# Nanobody design against an ABM domain-containing protein

The target, an ABM domain-containing protein: MNALFATTPEPPYYAAIFTSQRHAGDQGYAAMADRMAELASQQPGYLGAESTRDAQGFGITVSYWVSEAAIHHWKQHAEHQIAQATGHTTWYEHFEVRIAKVERAYRKPA

The starting nanobody, numbered sequentially rather than by an antibody scheme: QVQLQESGGGVVGPGGSLRLACAFSGRTSSIKFYAWFRQTPGEERDFVAAINKKTGWTSYGDFVEGRFTITRDNAKNTVNLQMNFLKPEDTADYYCAALVRPSPSRLEMYWGQGTQVTVSS

Backbone model:
């Protein structure tokens, strides 16, 4: 394990905050999540991401972007990919998405 | 580091076209994507377009509505913004930019000096 922390440029930029509760069982989730993370990293405007999920399936992913437009384009692309790939049950009991502007940031001094 | 030089701004009537260009020099191998932003006085910078250096994938601000096209030439380290069907609302300073990753732990945005585009009614 190397970088758990995104390395973002100086603000301003935008954060897309995805908070979710998974159903039990994988049902293809891990493989698709890996593919979507790789695809996101290739989008113009992507600045990084941080993610964690506990043993009970509660997870938070924050992705960082240069603009709201970049987030919107990514969301549409991701939804299209998932719709094409899935005819199965949903992975989430519940999820919420919040979009925020990051105006200031600091980090622990080295 | 990376240096940026913009060109192509000017004055045009409504419905007209302009082509902006930006040349990048220096340590360009660490560039991840190129971008254009614009700014009017007293406002924050507004995202116009971006293109991923490696893949060529593009993203545009909603206000573009298909009127602008970003392209890049990796051999020349240049990026262009073709702007068609210009409206008075497009009047702004346009900035080219690059997202640069010089090391695994650093990510930096470099900015040009800006070029003025004026669409007079």
């Amino acid at each position: 394990m190397n970088a758990l922390f995104a390395t973002t440029p100086e603000p301003p930029y935008y954060a897309a905050i995805f908070t979710s509760q998974r159903h039990a069982g994988d049902q293809g989730y891990a493989a698709m999540a890996d593919r979507m993370a790789e695809l996101a990293s290739q989008q113009p405007g992507y600045l990084g991401a941080e993610s964690t999920r506990d043993a009970q399936g509660f997870g938070i992913t924050v992705s960082y972007w240069v603009s709201e437009a970049a987030i919107h384009h990514w969301k549409q692309h991701a939804e299209h990919q998932i719709a094409q790939a899935t005819g199965h049950t949903t992975w989430y009991e519940h999820f919420e998405v919040r979009i925020a502007k990051v105006e200031r940031a600091y980090r622990k001094p080295a | 580091q990376v240096q940026l030089q913009e060109s192509g701004g000017g004055v045009v009537g409504p419905g007209g076209s302009l082509r902006l260009a930006c040349a990048f020099s220096g340590r360009t191998s660490s560039i991840k994507f190129y971008a254009w932003f614009r700014q009017t006085p007293g406002e924050e910078r507004d995202f116009v377009a971006a293109i991923n250096k490696k893949t060529g994938w593009t993203s545009y601000g909603d206000f573009v509505e298909g009127r602008f096209t970003i392209t890049r030439d990796n051999a020349k380290n240049t990026v262009n913004l073709q702007m068609n069907f210009l409206k008075p609302e497009d009047t702004a300073d346009y900035y080219c930019a690059a997202l640069v990753r010089p090391s695994p732990s650093r990510l930096e945005m470099y900015w040009g000096q800006g070029t003025q585009v004026t669409v007079s009614s």

All structures and outcomes described here were predicted by computation, and none was verified by measurement.

## Round 1: Thr58Ile, Ser105Thr, Leu107Phe

In the binder's CDR3, Leu107, which rested against target Thr7, Pro9 and Leu47, became phenylalanine. Thr58Ile and Ser105Thr enlarged residues that only grazed target Pro44 and Thr7, respectively.

The variant was predicted to bind worse, so the starting sequence remained the working design. It could not be placed reliably on the target. The rigid ring may have fitted poorly where leucine sat, but its effect was not isolated.

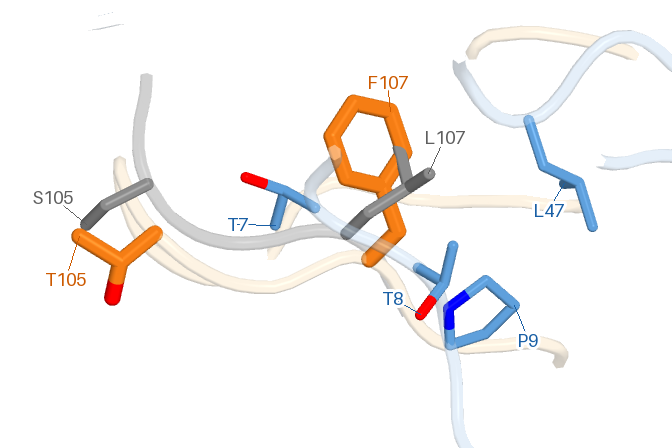
Leu107Phe and Ser105Thr, with old side chains in gray, new ones in orange, and target Thr7, Thr8, Pro9 and Leu47 in blue. Throughout, dashed lines are the polar contacts of just the one model drawn; a bond that most other predictions lack is treated as absent in the text.

## Round 2: Asn52Arg, Thr55Asn, Trp57Ile, Leu99Gly

Three substitutions fell in CDR2, where Asn52 hydrogen-bonded to the backbone of target Gln42, Thr55 brushed that residue, and Trp57 covered target Leu39, Gln42 and Gln43. In CDR3, Leu99Gly removed a side chain touching target Leu47.

Computed binding went down, and the set was dropped. No dependable binding geometry emerged, perhaps because so many contacts were disturbed at once.

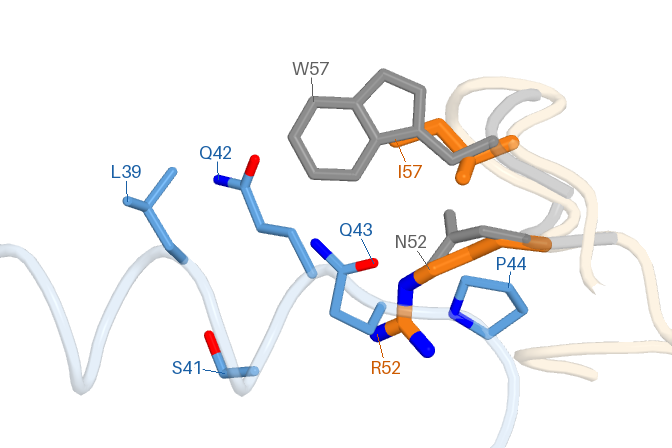
Asn52Arg and Trp57Ile beside target Leu39 and Ser41 through Pro44.

## Round 3: Ile51Pro, Leu99Phe, Leu107Glu

The two binder leucines touching target Leu47 became phenylalanine and glutamate, while Ile51, at the fringe of target Pro44, became proline.

This combination was expected to hurt and was discarded. Its placement was uncertain, but proline may have distorted the start of CDR2, and a charge at 107 would probably have been costly against a largely nonpolar patch.

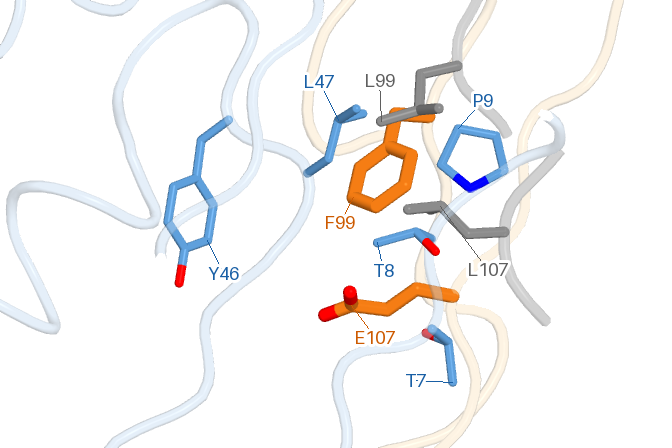
Leu107Glu and Leu99Phe near target Thr7, Pro9 and Leu47.

## Round 4: Trp57Ile, Ser59Met

In CDR2, isoleucine replaced the broad Trp57 ring lying over target Leu39, Gln42 and Gln43. Methionine replaced Ser59, which touched target His73.

The pair was predicted to bind better and became the working design. Ile57 settled against target Pro44, and Met59 spanned target Pro44, Ala70 and His73, although binder Arg101 lost its hydrogen bond to target Thr7. The long, flexible methionine plausibly filled space between the target's loop and helix that serine could not reach.

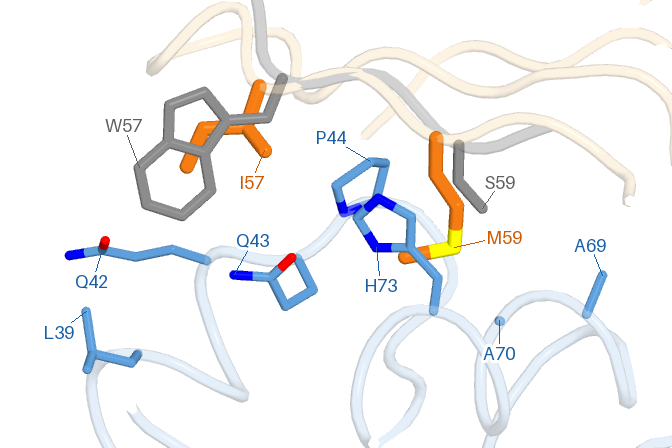
Trp57Ile and Ser59Met with target Leu39, Gln42, Pro44, Ala70 and His73.

## Round 5: Phe33Tyr, Asn52Asp, Pro104Ser

Phe33 in CDR1, seated on target Pro44, Gly45 and Leu47, gained a hydroxyl. Asn52, bonded to the target's Gln42 backbone, became aspartate, and Pro104, skimming target Thr7, became serine.

Computed binding fell steeply, and nothing was kept. The new contacts could not be assigned. Charged aspartate cannot donate a hydrogen bond to a backbone carbonyl, and the tyrosine hydroxyl may have crowded the target loop.

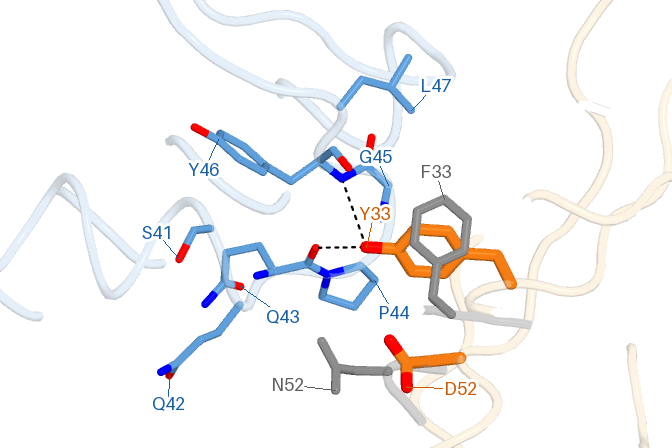
Phe33Tyr and Asn52Asp along target Ser41 through Leu47.

## Round 6: Ile57Leu, Leu107Phe

Binder Ile57, against target Pro44, was exchanged for its isomer leucine. Leu107, then touching target Thr7, Thr8 and Leu47, became phenylalanine.

The result was far inferior by the score and was set aside. It had no trustworthy placement. Both variants carrying Phe107 had lost ground, suggesting limited room there, though altered branching at 57 could also have contributed.

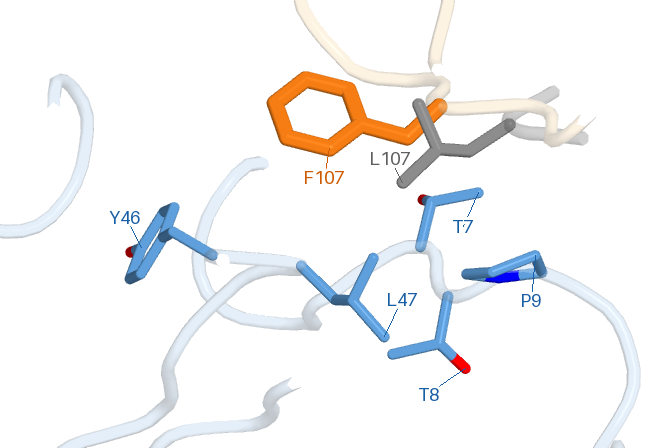
Leu107Phe beside target Thr7, Thr8, Pro9 and Leu47.

## Round 7: Asn52Lys, Met59Ser

Lysine replaced binder Asn52, which bonded to the target's Gln42 backbone and touched its Pro44. Met59, spanning target Pro44, Ala70 and His73, reverted to serine.

Together they were predicted to impair binding and were not adopted. Lys52 bonded to the backbone of target Ser41 and lay along Gln42, and binder Met109 met target Val66. Ser59 retained only the Pro44 contact, so losing the target helix may have outweighed those gains.

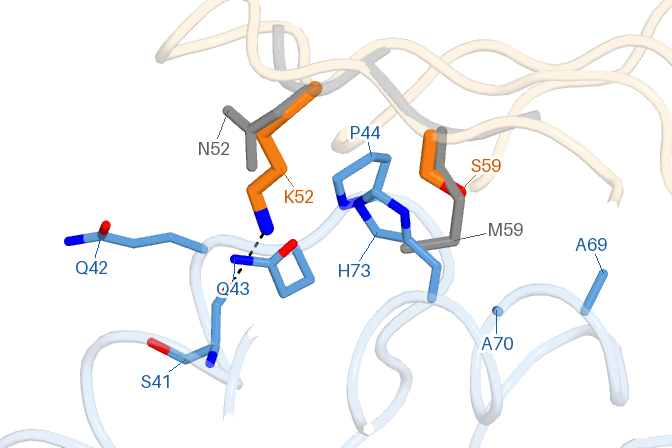
Met59Ser and Asn52Lys with target Ser41, Gln42, Pro44, Ala70 and His73.

## Round 8: Lys53Leu, Ile57Tyr, Met59Ser, Leu99Ala

This round replaced binder Ile57 on target Pro44, Met59 between that proline and the target helix, and Leu99 on target Leu47. Lys53, which became leucine, had no lasting contact.

Computed binding was essentially unchanged, and the working design stood. Tyr57 covered target Gln42, Gln43 and Pro44, Ser59 touched only target His73, and Leu53 and Ala99 made no stable contact. At target Thr7, binder Arg101 regained its hydrogen bond while Leu107 withdrew. The wider ring and restored bond may have offset the losses.

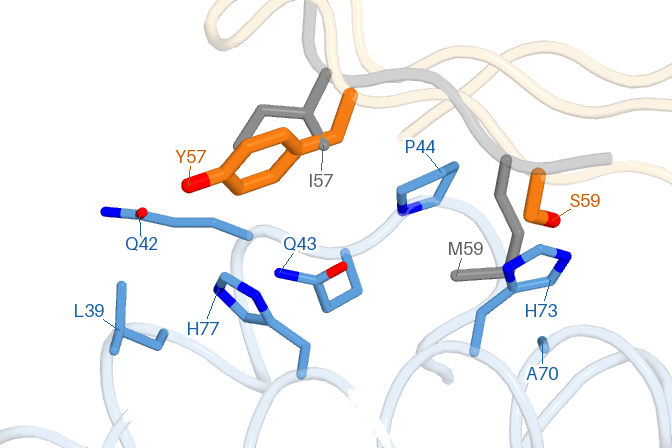
Ile57Tyr and Met59Ser near target Gln42, Gln43, Pro44 and His73.

## Round 9: Asn52Tyr, Met59Arg

Tyrosine took the place of binder Asn52, the partner of the target's Gln42 backbone. Arginine took that of Met59, amid target Pro44, Ala70 and His73.

The variant was predicted to bind much worse and was abandoned. The complex was too uncertain to inspect. A bulky ring may have disrupted the backbone bond, and arginine would have brought charge into a mostly nonpolar contact.

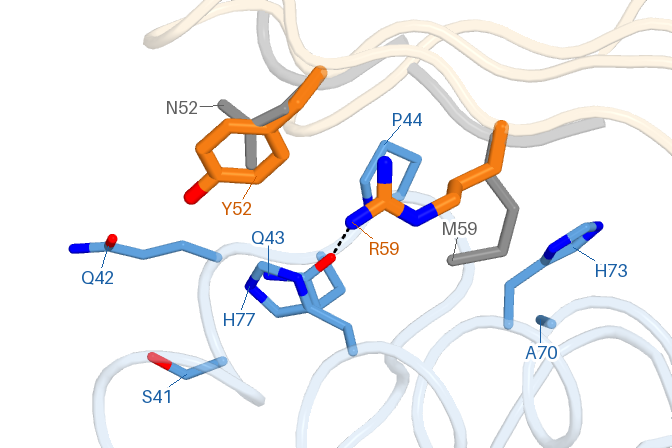
Met59Arg and Asn52Tyr with target Gln42, Pro44, Ala70 and His73.

## Round 10: Thr55Asn, Thr58Ser, Pro102Leu

Three peripheral binder residues changed. Thr55 brushed target Gln42, Thr58 grazed target Pro44 and His73, and Pro102 in CDR3 had no regular partner.

Computed binding went up, and all three substitutions entered the working design. Asn55 hydrogen-bonded to the target's Gln42 backbone, while Ser58 and Leu102 stayed peripheral. Binder Met59 gained target Ala69 and Leu99 gained target Pro9, whereas Phe33 left target Pro44 and Leu107 left target Leu47. Asparagine's longer reach was a plausible cause of the gain, though it was never tested alone.

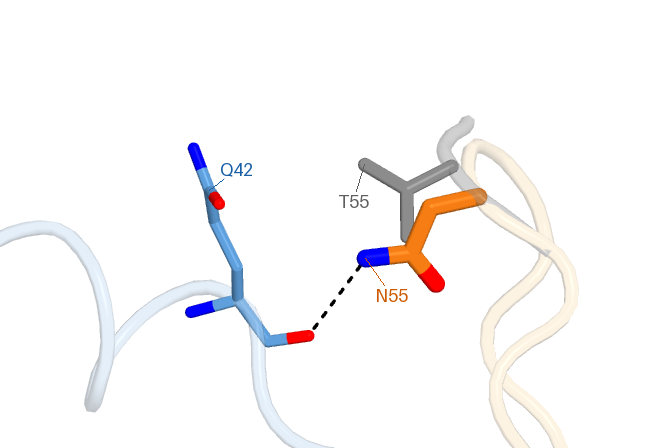
Thr55Asn next to target Gln42.

## Round 11: Phe33Tyr, Ser58Ala

Binder Phe33, now against target Gly45, Leu47 and Val66, became tyrosine. Ser58, in marginal contact with target Pro44 and His73, lost its hydroxyl.

The pair was expected to hurt greatly and was rejected. No reliable arrangement was found. Because position 58 made so little contact, the likelier cause was the added hydroxyl at 33, which needs both space and a polar partner.

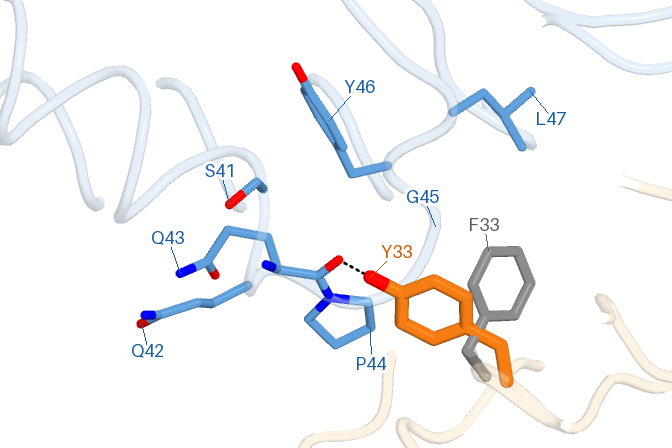
Phe33Tyr beside target Ser41 through Leu47.

## Round 12: Ile57Arg, Ser58Thr, Leu99Asn, Ser105Ala

Polar side chains replaced binder Ile57, on target Pro44, and Leu99, on target Pro9 and Leu47. Smaller changes affected Ser58, near target Pro44 and His73, and Ser105, near target Thr7.

By the score this variant was far inferior, and it went no further. Arg57 still lay on target Pro44 and Thr58 grazed it, but Asn99 only skimmed target Tyr46 and Leu47. Ala105 lost touch, and binder Phe47 left target Ala69. Polar groups probably suited these nonpolar surfaces poorly.

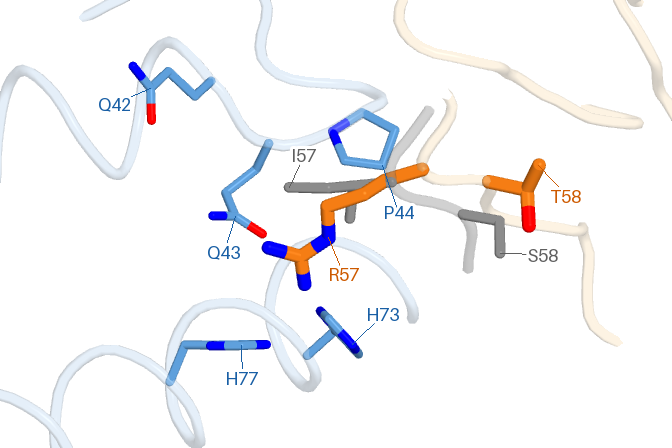
Ile57Arg and Ser58Thr near target Gln42, Pro44 and His73.

## Round 13: Tyr34Val, Asn52Lys, Lys54Asp, Leu99Ala

Lysine replaced binder Asn52 at target Gln42 and Pro44, and alanine replaced Leu99 at target Pro9 and Leu47. The other two sites, Tyr34 in CDR1 and Lys54 in CDR2, had no lasting target contact.

The set was predicted to improve binding and was carried forward whole. Lys52 bonded to the target's Ser41 backbone while lying along its Gln42 and Pro44. Val34, Asp54 and Ala99 made no stable contact, but binder Arg101 recovered its bond to target Thr7, and Leu107 returned to target Leu47. Lysine's nonpolar stem and hydrogen-donating tip seemed to suit this site, and unlike in round 7, Met59 was present. Indirect help from the other substitutions remained possible.

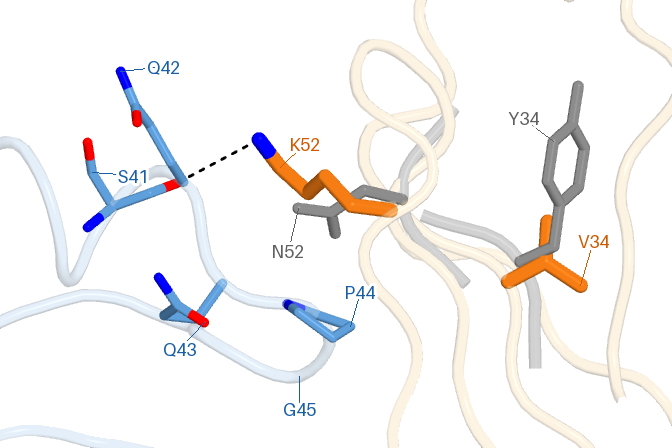
Asn52Lys and Tyr34Val with target Ser41 through Gly45.

## Round 14: Ile57Trp, Met59Ser, Pro104Arg

Binder Ile57 and Met59, which together covered target Pro44, Ala69, Ala70 and His73, reverted to their starting identities. Pro104, grazing target Thr7, became arginine.

Computed binding went down, leaving the working design unchanged. Trp57 spread over target Gln42, Gln43 and Pro44, but Ser59 reached only target His73, and binder Phe47 lost target Val66. Arg104 stayed marginal. As in round 4, the comparison suggested an advantage for isoleucine paired with methionine.

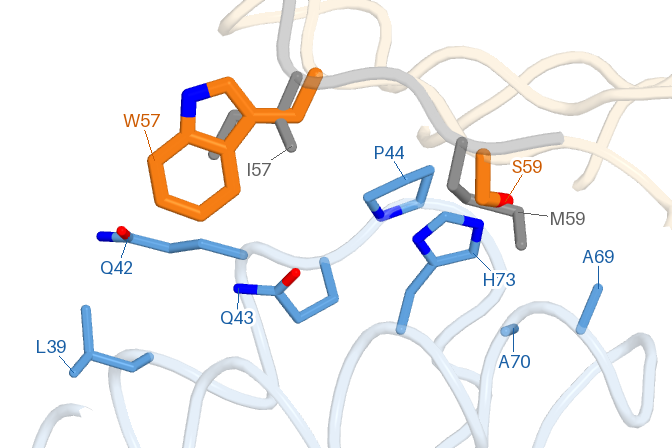
Ile57Trp and Met59Ser with target Gln42, Pro44, Ala69, Ala70 and His73.

## Round 15: Lys32Leu, Lys53Trp

Two binder lysines, in CDR1 and CDR2, became hydrophobic residues. Neither had touched the target consistently.

The variant was predicted to bind about equally well and was not adopted. Neither new side chain engaged the target, although binder Leu107 gained target Pro9. Added hydrophobic surface apparently offered little without a partner to bury it against.

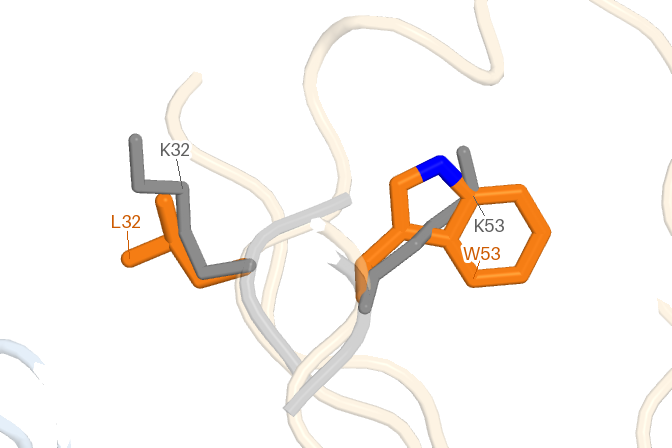
Lys32Leu and Lys53Trp, with no target residue near enough to be drawn.

## Round 16: Phe33His, Ser58Ala, Ser105Gly, Leu107Ile

Histidine replaced binder Phe33 on target Gly45, Leu47 and Val66, and isoleucine replaced Leu107 on target Leu47. Of the two serines trimmed, Ser58 had brushed target Pro44 and His73, and Ser105 target Thr7 and Arg107.

These substitutions were predicted to impair binding severely and were dropped. The binder's position was unresolved. A smaller, more polar ring may have served the nonpolar patch poorly, though the other changes could have shared the blame.

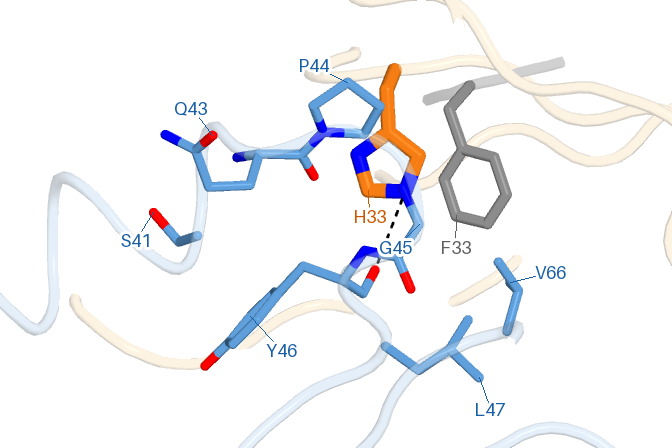
Phe33His near target Pro44, Gly45, Leu47 and Val66.

## Round 17: Ile57Leu, Ser58Gly, Ser105Gly, Arg106Phe

Binder Ile57, on target Pro44, became leucine, and its lightly engaged neighbour Ser58 became glycine. In CDR3, Ser105 and Arg106, both grazing target Thr7, became glycine and phenylalanine.

Computed binding dropped sharply, and the set was discarded. Leu57 and Gly58 kept the old contacts, and the backbones of Gly105 and Phe106 bonded to target Thr7. However, binder Lys52, Asn55 and Arg101 lost their hydrogen bonds to the target. The glycines may have loosened the loops that positioned those side chains.

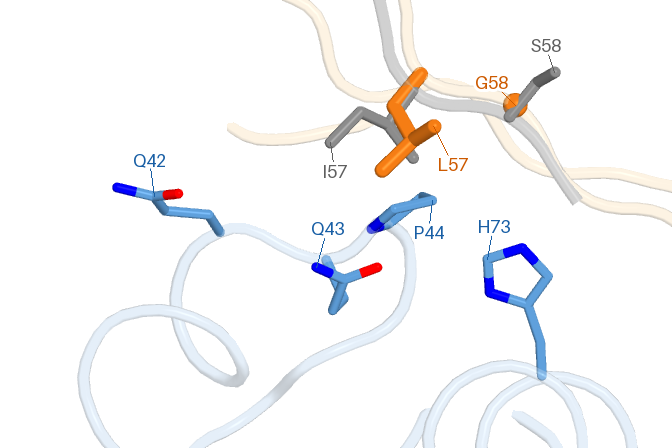
Ile57Leu and Ser58Gly beside target Gln42, Gln43, Pro44 and His73.

## Round 18: Ile51Leu, Lys52Thr, Asn55Ser, Met59Leu

Shorter residues replaced binder Lys52 and Asn55, which bonded to the backbones of target Ser41 and Gln42. Leucine replaced both Ile51, grazing target Pro44, and Met59, spanning target Pro44, Ala69, Ala70 and His73.

The variant was inferior by the score and was not kept. Thr52 touched target Pro44 and Ser55 brushed target Gln42, but both hydrogen bonds were gone, probably for lack of reach. Leu59 no longer met target His73, and Leu51 made no lasting contact.

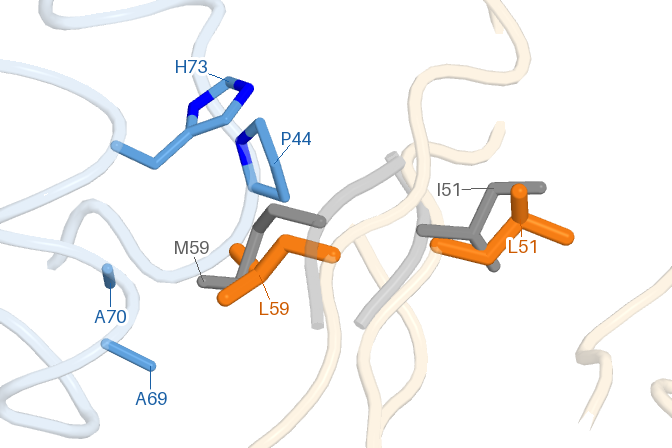
Met59Leu and Ile51Leu with target Pro44, Ala69, Ala70 and His73.

## Round 19: Phe33Tyr, Asn55Lys, Arg101Phe, Glu108Gln

Tyrosine replaced binder Phe33 on target Gly45, Leu47 and Val66. Also changed were Asn55 and Arg101, hydrogen-bonded to target Gln42 and Thr7, and Glu108, at the edge of target Pro9.

The combination was predicted to bind far worse and was rejected. The binder shifted, with Tyr33 lying along target Pro44, Gly45 and Tyr46 and bonding to the Tyr46 backbone. Lys55 and Gln108 lost contact, Phe101 merely grazed target Ser41, and binder Phe47 left target Ala69. Binder Lys52 moved its bond from target Ser41 to Gln42, and binder Arg45 bonded to the target's Pro12 backbone. The new bonds apparently did not repay the disruption.

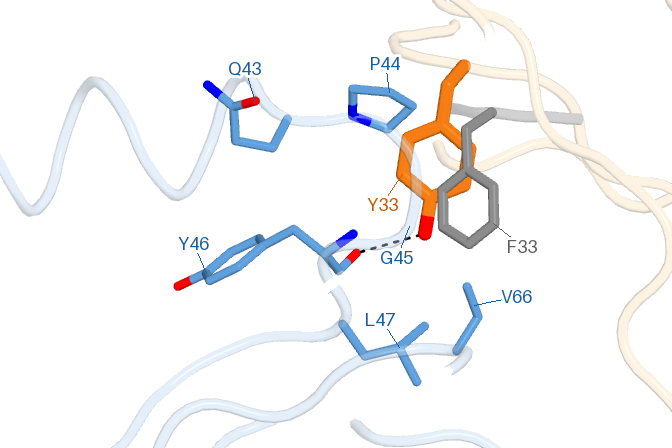
Phe33Tyr with target Pro44, Gly45, Tyr46, Leu47 and Val66.

## The final design

The best design overall came from round 13: QVQLQESGGGVVGPGGSLRLACAFSGRTSSIKFVAWFRQTPGEERDFVAAIKKDNGISMYGDFVEGRFTITRDNAKNTVNLQMNFLKPEDTADYYCAAAVRLSPSRLEMYWGQGTQVTVSS

It carried Tyr34Val, Asn52Lys, Lys54Asp, Thr55Asn, Trp57Ile, Thr58Ser, Ser59Met, Leu99Ala and Pro102Leu. It was predicted to bind far better than the starting nanobody, with moderate confidence in the modelled interface.

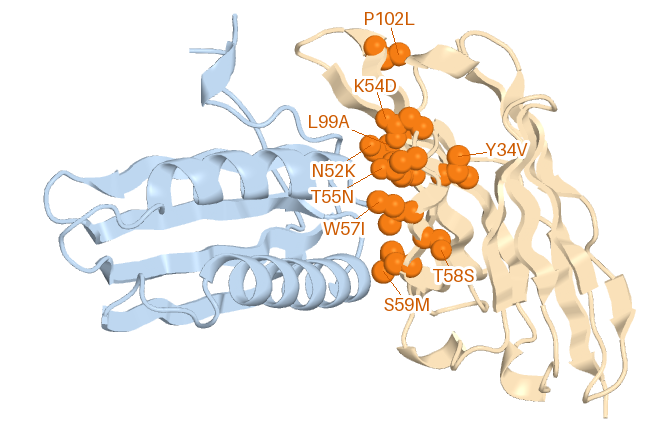
The whole final complex, with the target in pale blue, the binder in pale orange, and side chains that differ from the start as orange spheres.

## What this target wanted from a binder

The predictions favored a CDR2 that combined backbone hydrogen bonds with nonpolar cover. Binder positions 52 and 55 did best with donors able to reach target Ser41 and Gln42, here lysine and asparagine. Ile57 covered target Pro44, and flexible Met59 linked that proline to the target helix at Ala69, Ala70 and His73.

They also favored hydrophobic side chains around target Leu47 and Val66, supplied by binder Phe33, Leu107 and the framework's Phe37 and Phe47, with Met109 on target Pro9. Binder Glu44 formed a salt bridge with target Lys101, and binder Arg101 bonded to target Thr7. Alanine sufficed at binder position 99.

The predictions disfavored variants with a polar ring at binder position 33, arginine at 57 or 59, leucine at 57, shortened donors at 52 and 55, new loop glycines, or any tested replacement of Leu107. Because substitutions always came in groups, each of these preferences remained an inference from combinations.